Mutations in a nanobody designed against a cupin domain-containing protein

The target, a cupin domain-containing protein from Actinomycetes: MHHPGYDIHHDPLFTTLQTMDLRALADRVDHPWHNQTLTRVGDVLIRLGVMQGEYHWHAHAGQDEFFLVLDGLFRIELDGADTVELRPWQGFTVPARMRHRPVAPVRSTVVMIERADVTPTGD

The starting nanobody (VHH): EVQLQASGGGLVQAGGSLRLSCAASGSIERFISMAWYRQSPGKERELVAKSFPGRTTYADSVKGRFTISNDAAKNTVDLQMNSLKPEDTAVYYCNALALISRGRLSYTGDVWGQGTQVTVSS

The site combined a target helix carrying A24, L25 and R28, loops carrying L13, F14, L17 to D21 and D30, and the strand residues H9, H34 and Q36. Both chains were numbered sequentially, without an antibody scheme. All structures and outcomes came from computation, not experiment. Each mutant was built on the incumbent, the best design so far, and compared with it.

In L99D+Y107S, two CDR3 residues changed: L99 had rested on target F14 and Q18, and Y107 on target T19. The mutant was predicted to bind far less strongly than the starting design. No reliable pose emerged. A charge beside F14 and the loss of an aromatic ring could each have contributed.

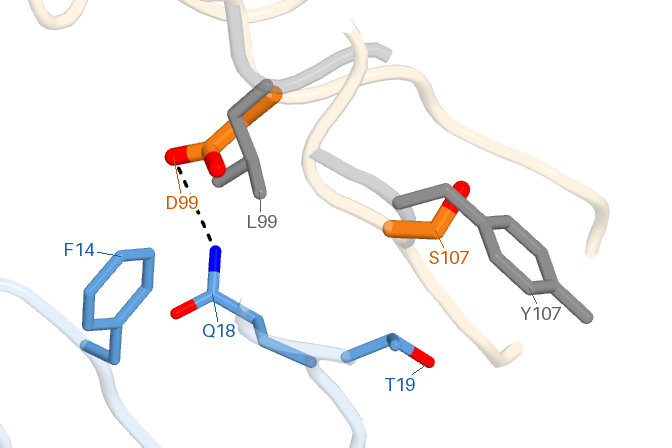
L99D+Y107S near target F14, Q18 and T19, with old side chains gray, new ones orange and target residues blue. Here and below, any dashes link polar atoms that lie close in one sampled model; only those that persist from model to model count as bonds in the text.

L99P changed only the leucine lying against target F14 and Q18. The takeaway was that predicted binding deteriorated. The binder could not be placed with confidence, perhaps because proline constrained CDR3 and covered less of F14.

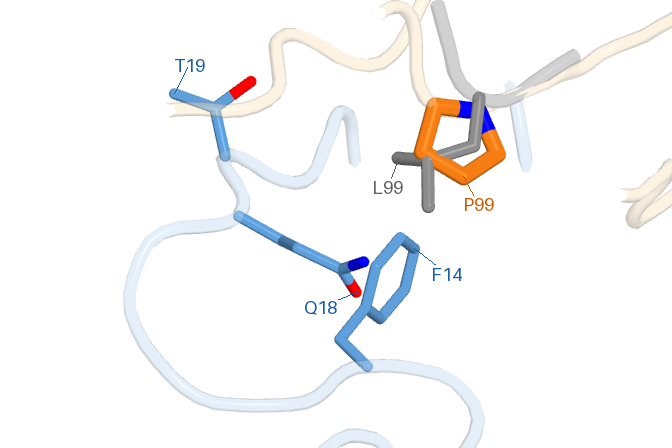
L99P beside target F14, Q18 and T19.

K50R+R55P altered two CDR2 residues that both formed salt bridges with target D30. K50 had also hydrogen-bonded to the target's R28 backbone, and R55 had leaned on its H31. With these mutations the nanobody became a tighter binder in the model, and the new incumbent. R50 kept the bridge and lay against R28 despite their like charges, while P55 only grazed target D7 and H31. Binder E29 gained a hydrogen bond to target Q18 and binder P53 packed against target H9, though binder S33 lost R28. One bridge to D30 apparently sufficed, but neither mutation could be credited alone.

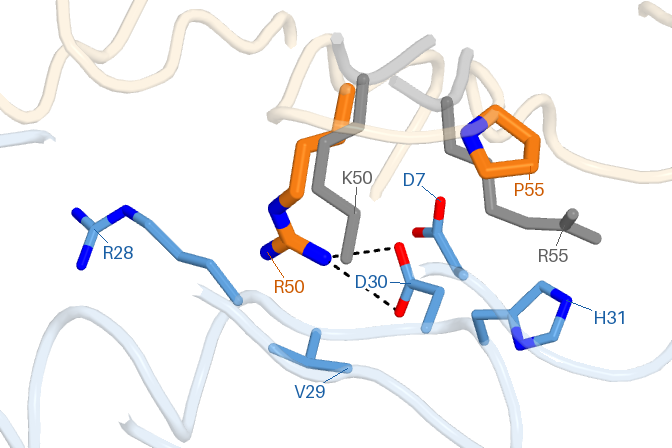
K50R+R55P among target D7, R28, V29, D30 and H31.

E29D+L97P shortened the CDR1 partner of target Q18 and replaced the CDR3 leucine seated on target A24, L25 and R28. Relative to the incumbent, it was predicted to bind worse. The binder adopted another pose, with P97 against target L73 and D29 lacking a steady partner. Losing the leucine may have released the helix.

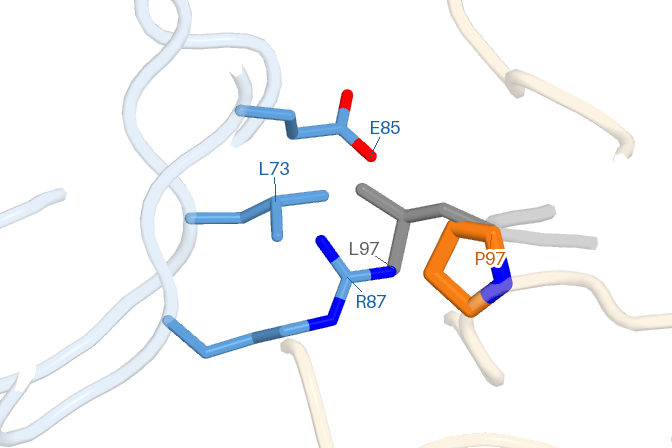
L97P with target L73, E85 and R87, the old binder overlaid on the new pose.

L97E+T108N replaced the same helix-facing leucine along with T108, which had hydrogen-bonded to target T19. Predicted recognition of the target was far poorer. There was no dependable pose, plausibly because glutamate suited the nonpolar A24 and L25 badly, although T108N may have shared the blame.

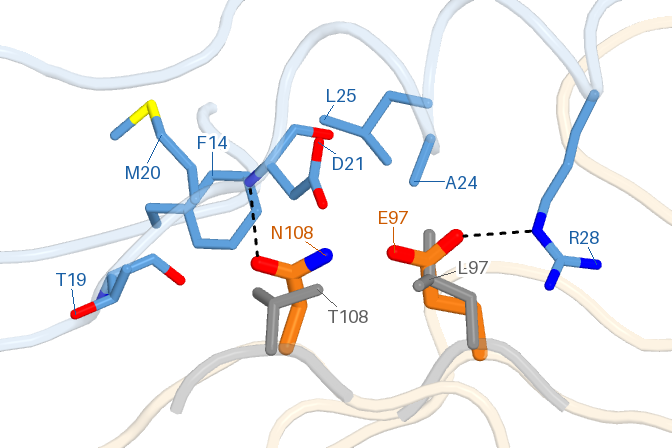
L97E+T108N with target T19, D21, A24, L25 and R28.

E29K+S106T changed two residues touching target Q18; S106 had also paired its backbone with target L17 and T19. This mutant was expected to bind far less strongly than the incumbent. Its placement was uncertain, and the charge reversal could not be separated from the added branching at 106.

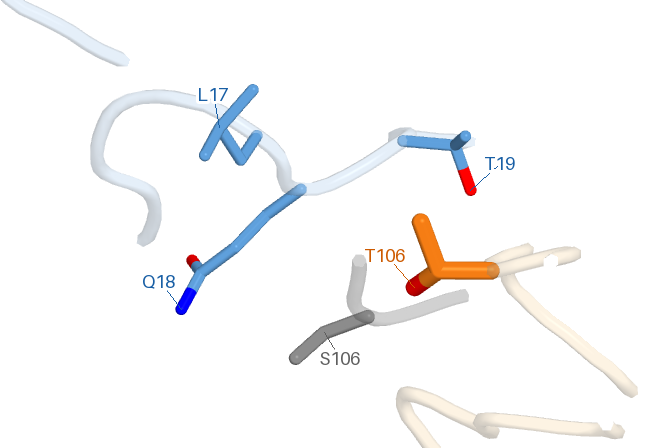
S106T with target L17, Q18 and T19, the mutant overlaid on the earlier pose.

P53W enlarged a CDR2 residue that had sat against target H9. Here, modelled binding deteriorated. W53 kept H9 and reached target L13 and Q36, but binder F52 lost target H34. The extra contacts brought no benefit, possibly because the ring was too bulky to fit comfortably.

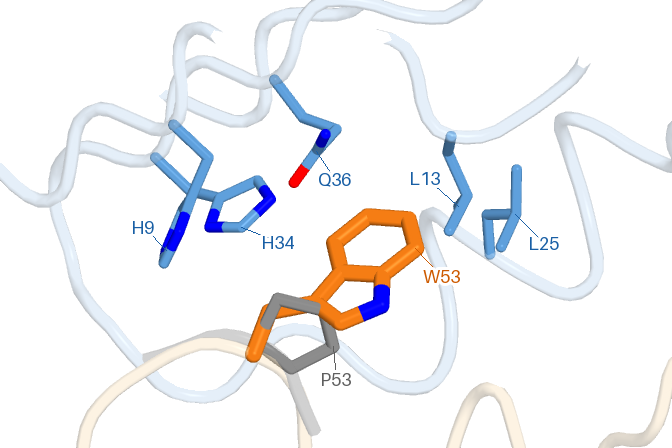
P53W among target H9, L13, L25, H34 and Q36.

G54S added a side chain to a CDR2 glycine whose backbone had hydrogen-bonded to target H9. Once it was introduced, the binder was predicted to be neither appreciably tighter nor weaker, and G54 stayed. S54 merely brushed target D7, H9, H31 and H34. Binder F52 exchanged target L25 and R28 for L13, and binder P53 gained R28, so gains and losses may have cancelled.

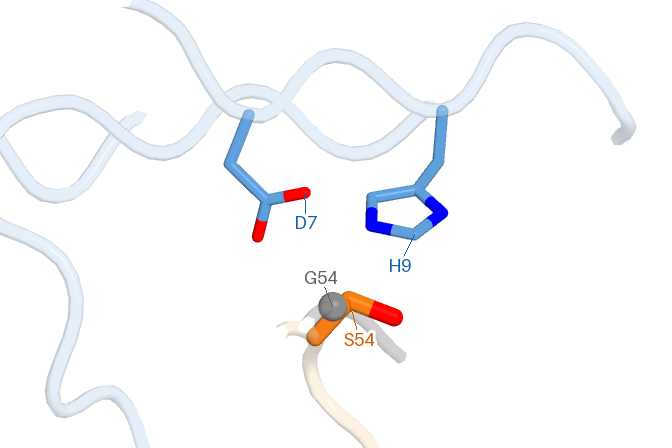
G54S beside target D7 and H9.

S106Y put a ring on the CDR3 residue that paired with the backbone of target L17 and T19 and touched Q18. Against the incumbent, its computed binding was worse. Y106 kept all those contacts, while binder R30 replaced E29 as the hydrogen-bond partner of Q18. The contacts did not explain the decline.

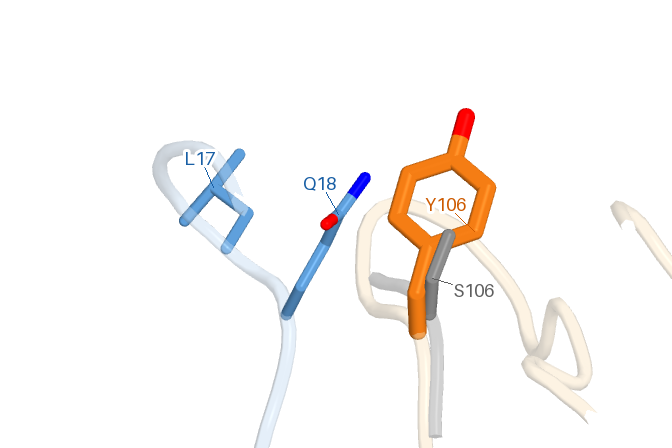
S106Y beside target L17 and Q18.

D110S removed the CDR3 carboxylate that formed a salt bridge with target R28. Recognition was predicted to be far poorer. No convincing pose remained, suggesting that this charge pair was an anchor that a short, neutral serine could not replace.

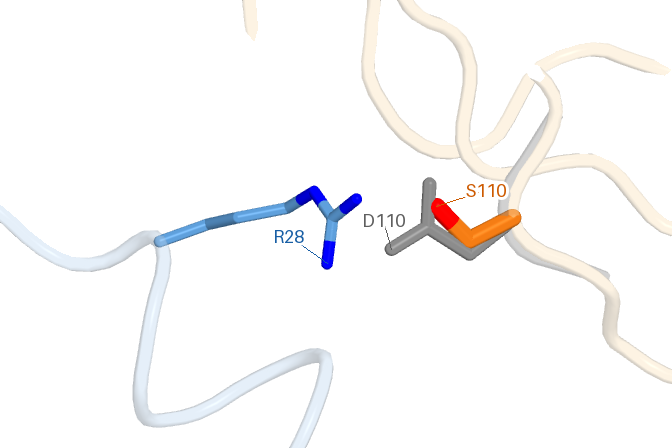
D110S with target R28, the mutant overlaid on the earlier pose.

P53T exchanged the proline against target H9 for a small polar residue. The mutant was predicted to bind more strongly and became the incumbent. T53 still packed against H9, added a backbone hydrogen bond to it, and both touched and hydrogen-bonded to target Q36. These polar contacts probably explained the gain. Binder F52 again lost target H34, so that loss alone was unlikely to explain the tryptophan result.

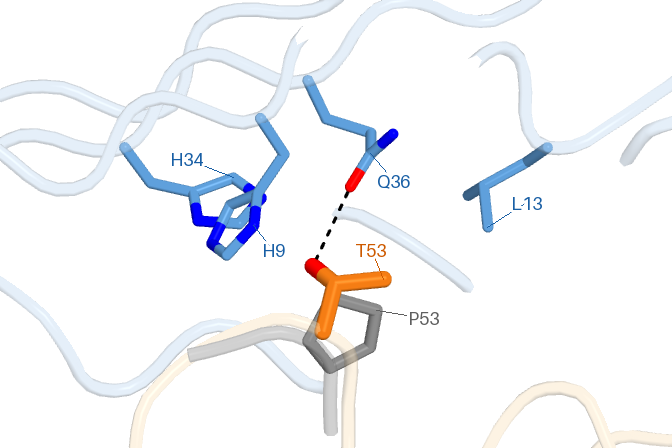
P53T among target H9, L13, H34 and Q36.

R50D+L99I reversed the charge that bridged to target D30 and lay on R28, and reshaped the leucine then touching target Q18. The upshot was that predicted binding deteriorated sharply. No pose could be trusted. Placing an aspartate opposite D30 was the likelier cause, though it was not tested alone.

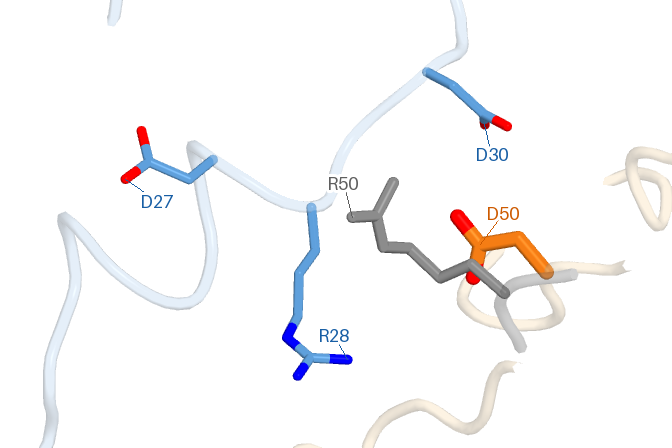
R50D near target D27, R28 and D30.

T57H+S106H replaced a CDR2 threonine hydrogen-bonded to target D30 and the serine paired with target L17 and T19. With both histidines in place, the nanobody became a weaker binder in the model. H57 touched D30 without the hydrogen bond, while H106 kept the serine's contacts. The lost bond may have mattered, but so may bulk at 106, as with tyrosine.

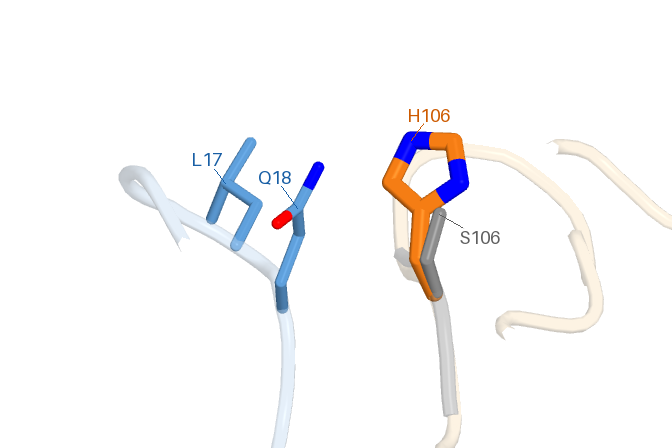
S106H beside target L17 and Q18.

N95Y+L97A changed two CDR3 residues facing the target helix: N95 had hydrogen-bonded to R28, and L97 had covered A24, L25 and R28. Relative to the incumbent, predicted binding was far worse. The binder found no clear placement. Alanine may have left a gap, and tyrosine may have crowded R28.

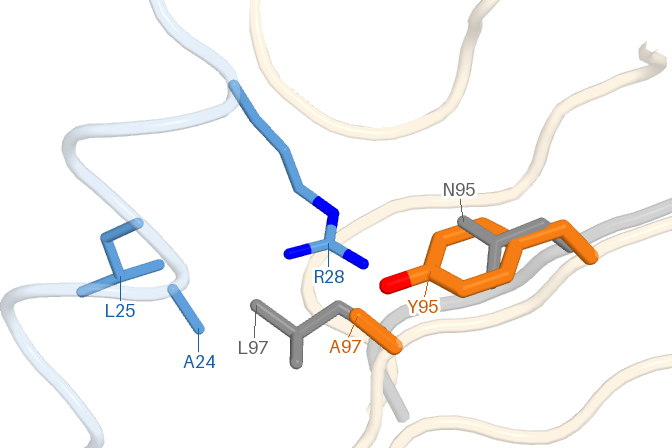
N95Y+L97A with target A24, L25 and R28, the mutant overlaid on the earlier pose.

T53N+L99I altered the threonine bonded to target H9 and Q36 and the leucine on target Q18. Modelled recognition was poorer. N53 kept the Q36 hydrogen bond and H9 packing but lost the backbone bond to H9 and the packing on Q36. I99 touched target F14 as well as Q18. The losses at 53 offered a plausible reason, without clearing isoleucine.

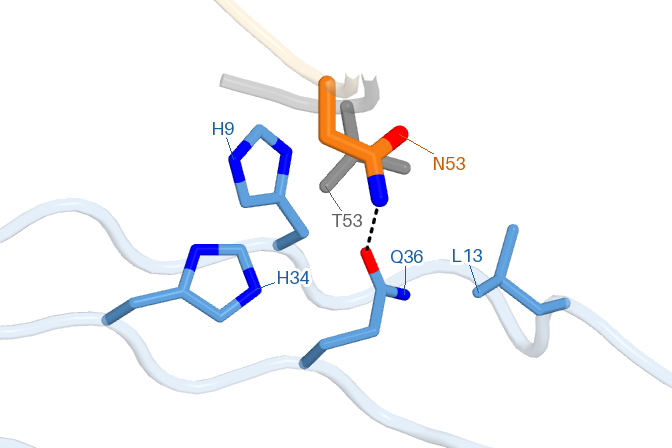
T53N among target H9, L13, H34 and Q36.

P55H replaced a CDR2 proline that scarcely reached target D7. The mutant was predicted to bind about as strongly as the incumbent, and P55 stayed. H55 hydrogen-bonded to D7 and packed against it and target H31, while binder T53 gained target H34. These contacts may have been too peripheral to add much.

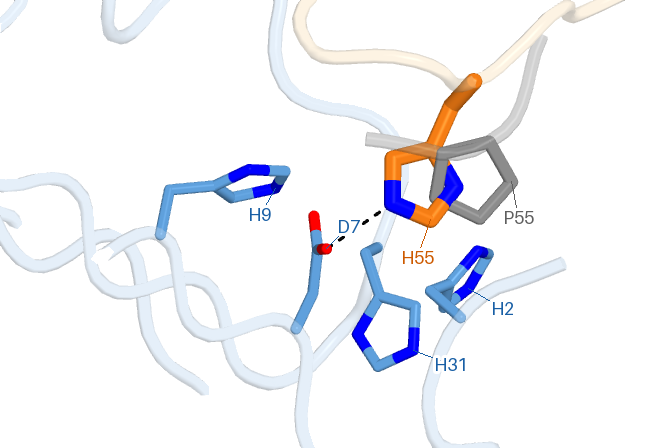
P55H among target H2, D7, H9 and H31.

L97T changed only the leucine on target A24, L25 and R28. In short, computed binding deteriorated greatly. T97 hydrogen-bonded to R28 but gave up the packing on the helix. Nonpolar coverage therefore seemed to be what this position needed, consistent with the proline, glutamate and alanine mutants.

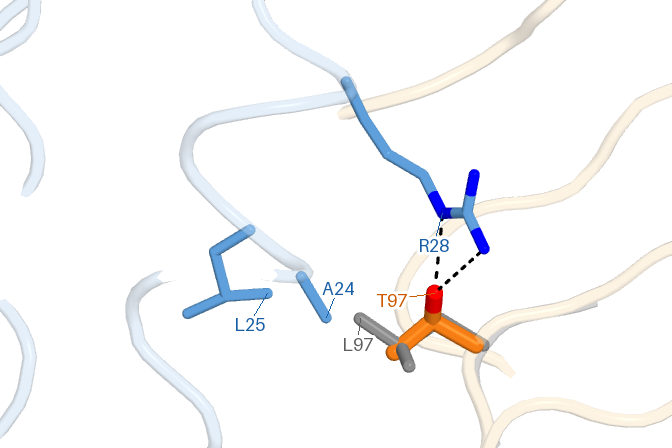
L97T against target A24, L25 and R28.

I32V+M34T trimmed two CDR1 residues: I32 had rested on target F14, and M34 had no lasting target contact. Once both were introduced, the nanobody became a tighter binder by prediction and replaced the incumbent. V32 still touched F14 and T34 still had no steady partner, so these contacts did not explain the gain or assign it to either mutation.

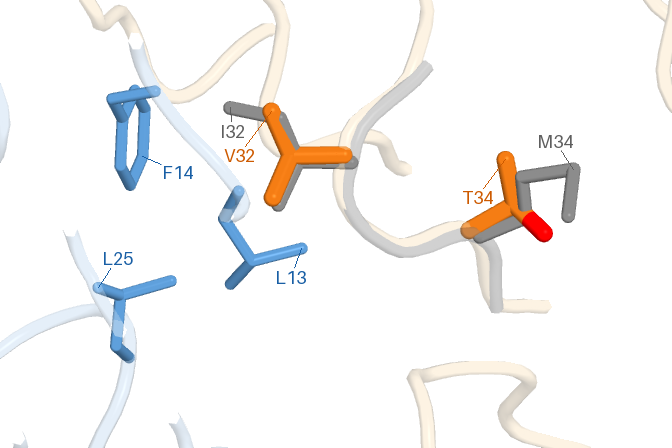
I32V+M34T near target L13, F14 and L25.

The best design overall carried I32V+M34T+K50R+P53T+R55P and was predicted to bind far better than the start, with a confidently modelled interface.

Its sequence: EVQLQASGGGLVQAGGSLRLSCAASGSIERFVSTAWYRQSPGKERELVARSFTGPTTYADSVKGRFTISNDAAKNTVDLQMNSLKPEDTAVYYCNALALISRGRLSYTGDVWGQGTQVTVSS

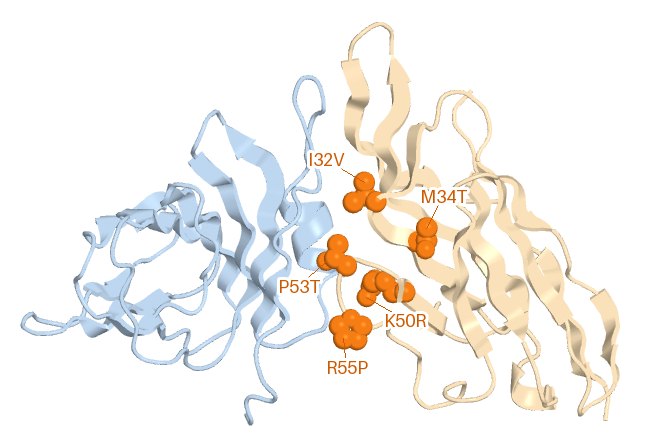
The final complex, with the target pale blue, the binder pale orange and side chains differing from the start as orange spheres.

The predictions favored a binder that covered the target helix with nonpolar side chains, L97 and F52, and met the nearby charges with opposite ones: binder D110 for target R28, and binder R50, supported by the T57 hydrogen bond, for target D30. Binder V32 and L99 covered target F14, while S106 and T108 ran along the backbone of target L17 to T19. Facing target H9 and Q36, position 53 did best with a small hydrogen-bonding threonine, whereas 54 and 55 tolerated the changes tried.

The predictions disfavored replacing L97 with a smaller or polar residue, removing the charge at 110, proline at 99, and large rings at 53 or 106. Acidic residues at 50 or 99 also looked best avoided, although that evidence came only from paired mutations.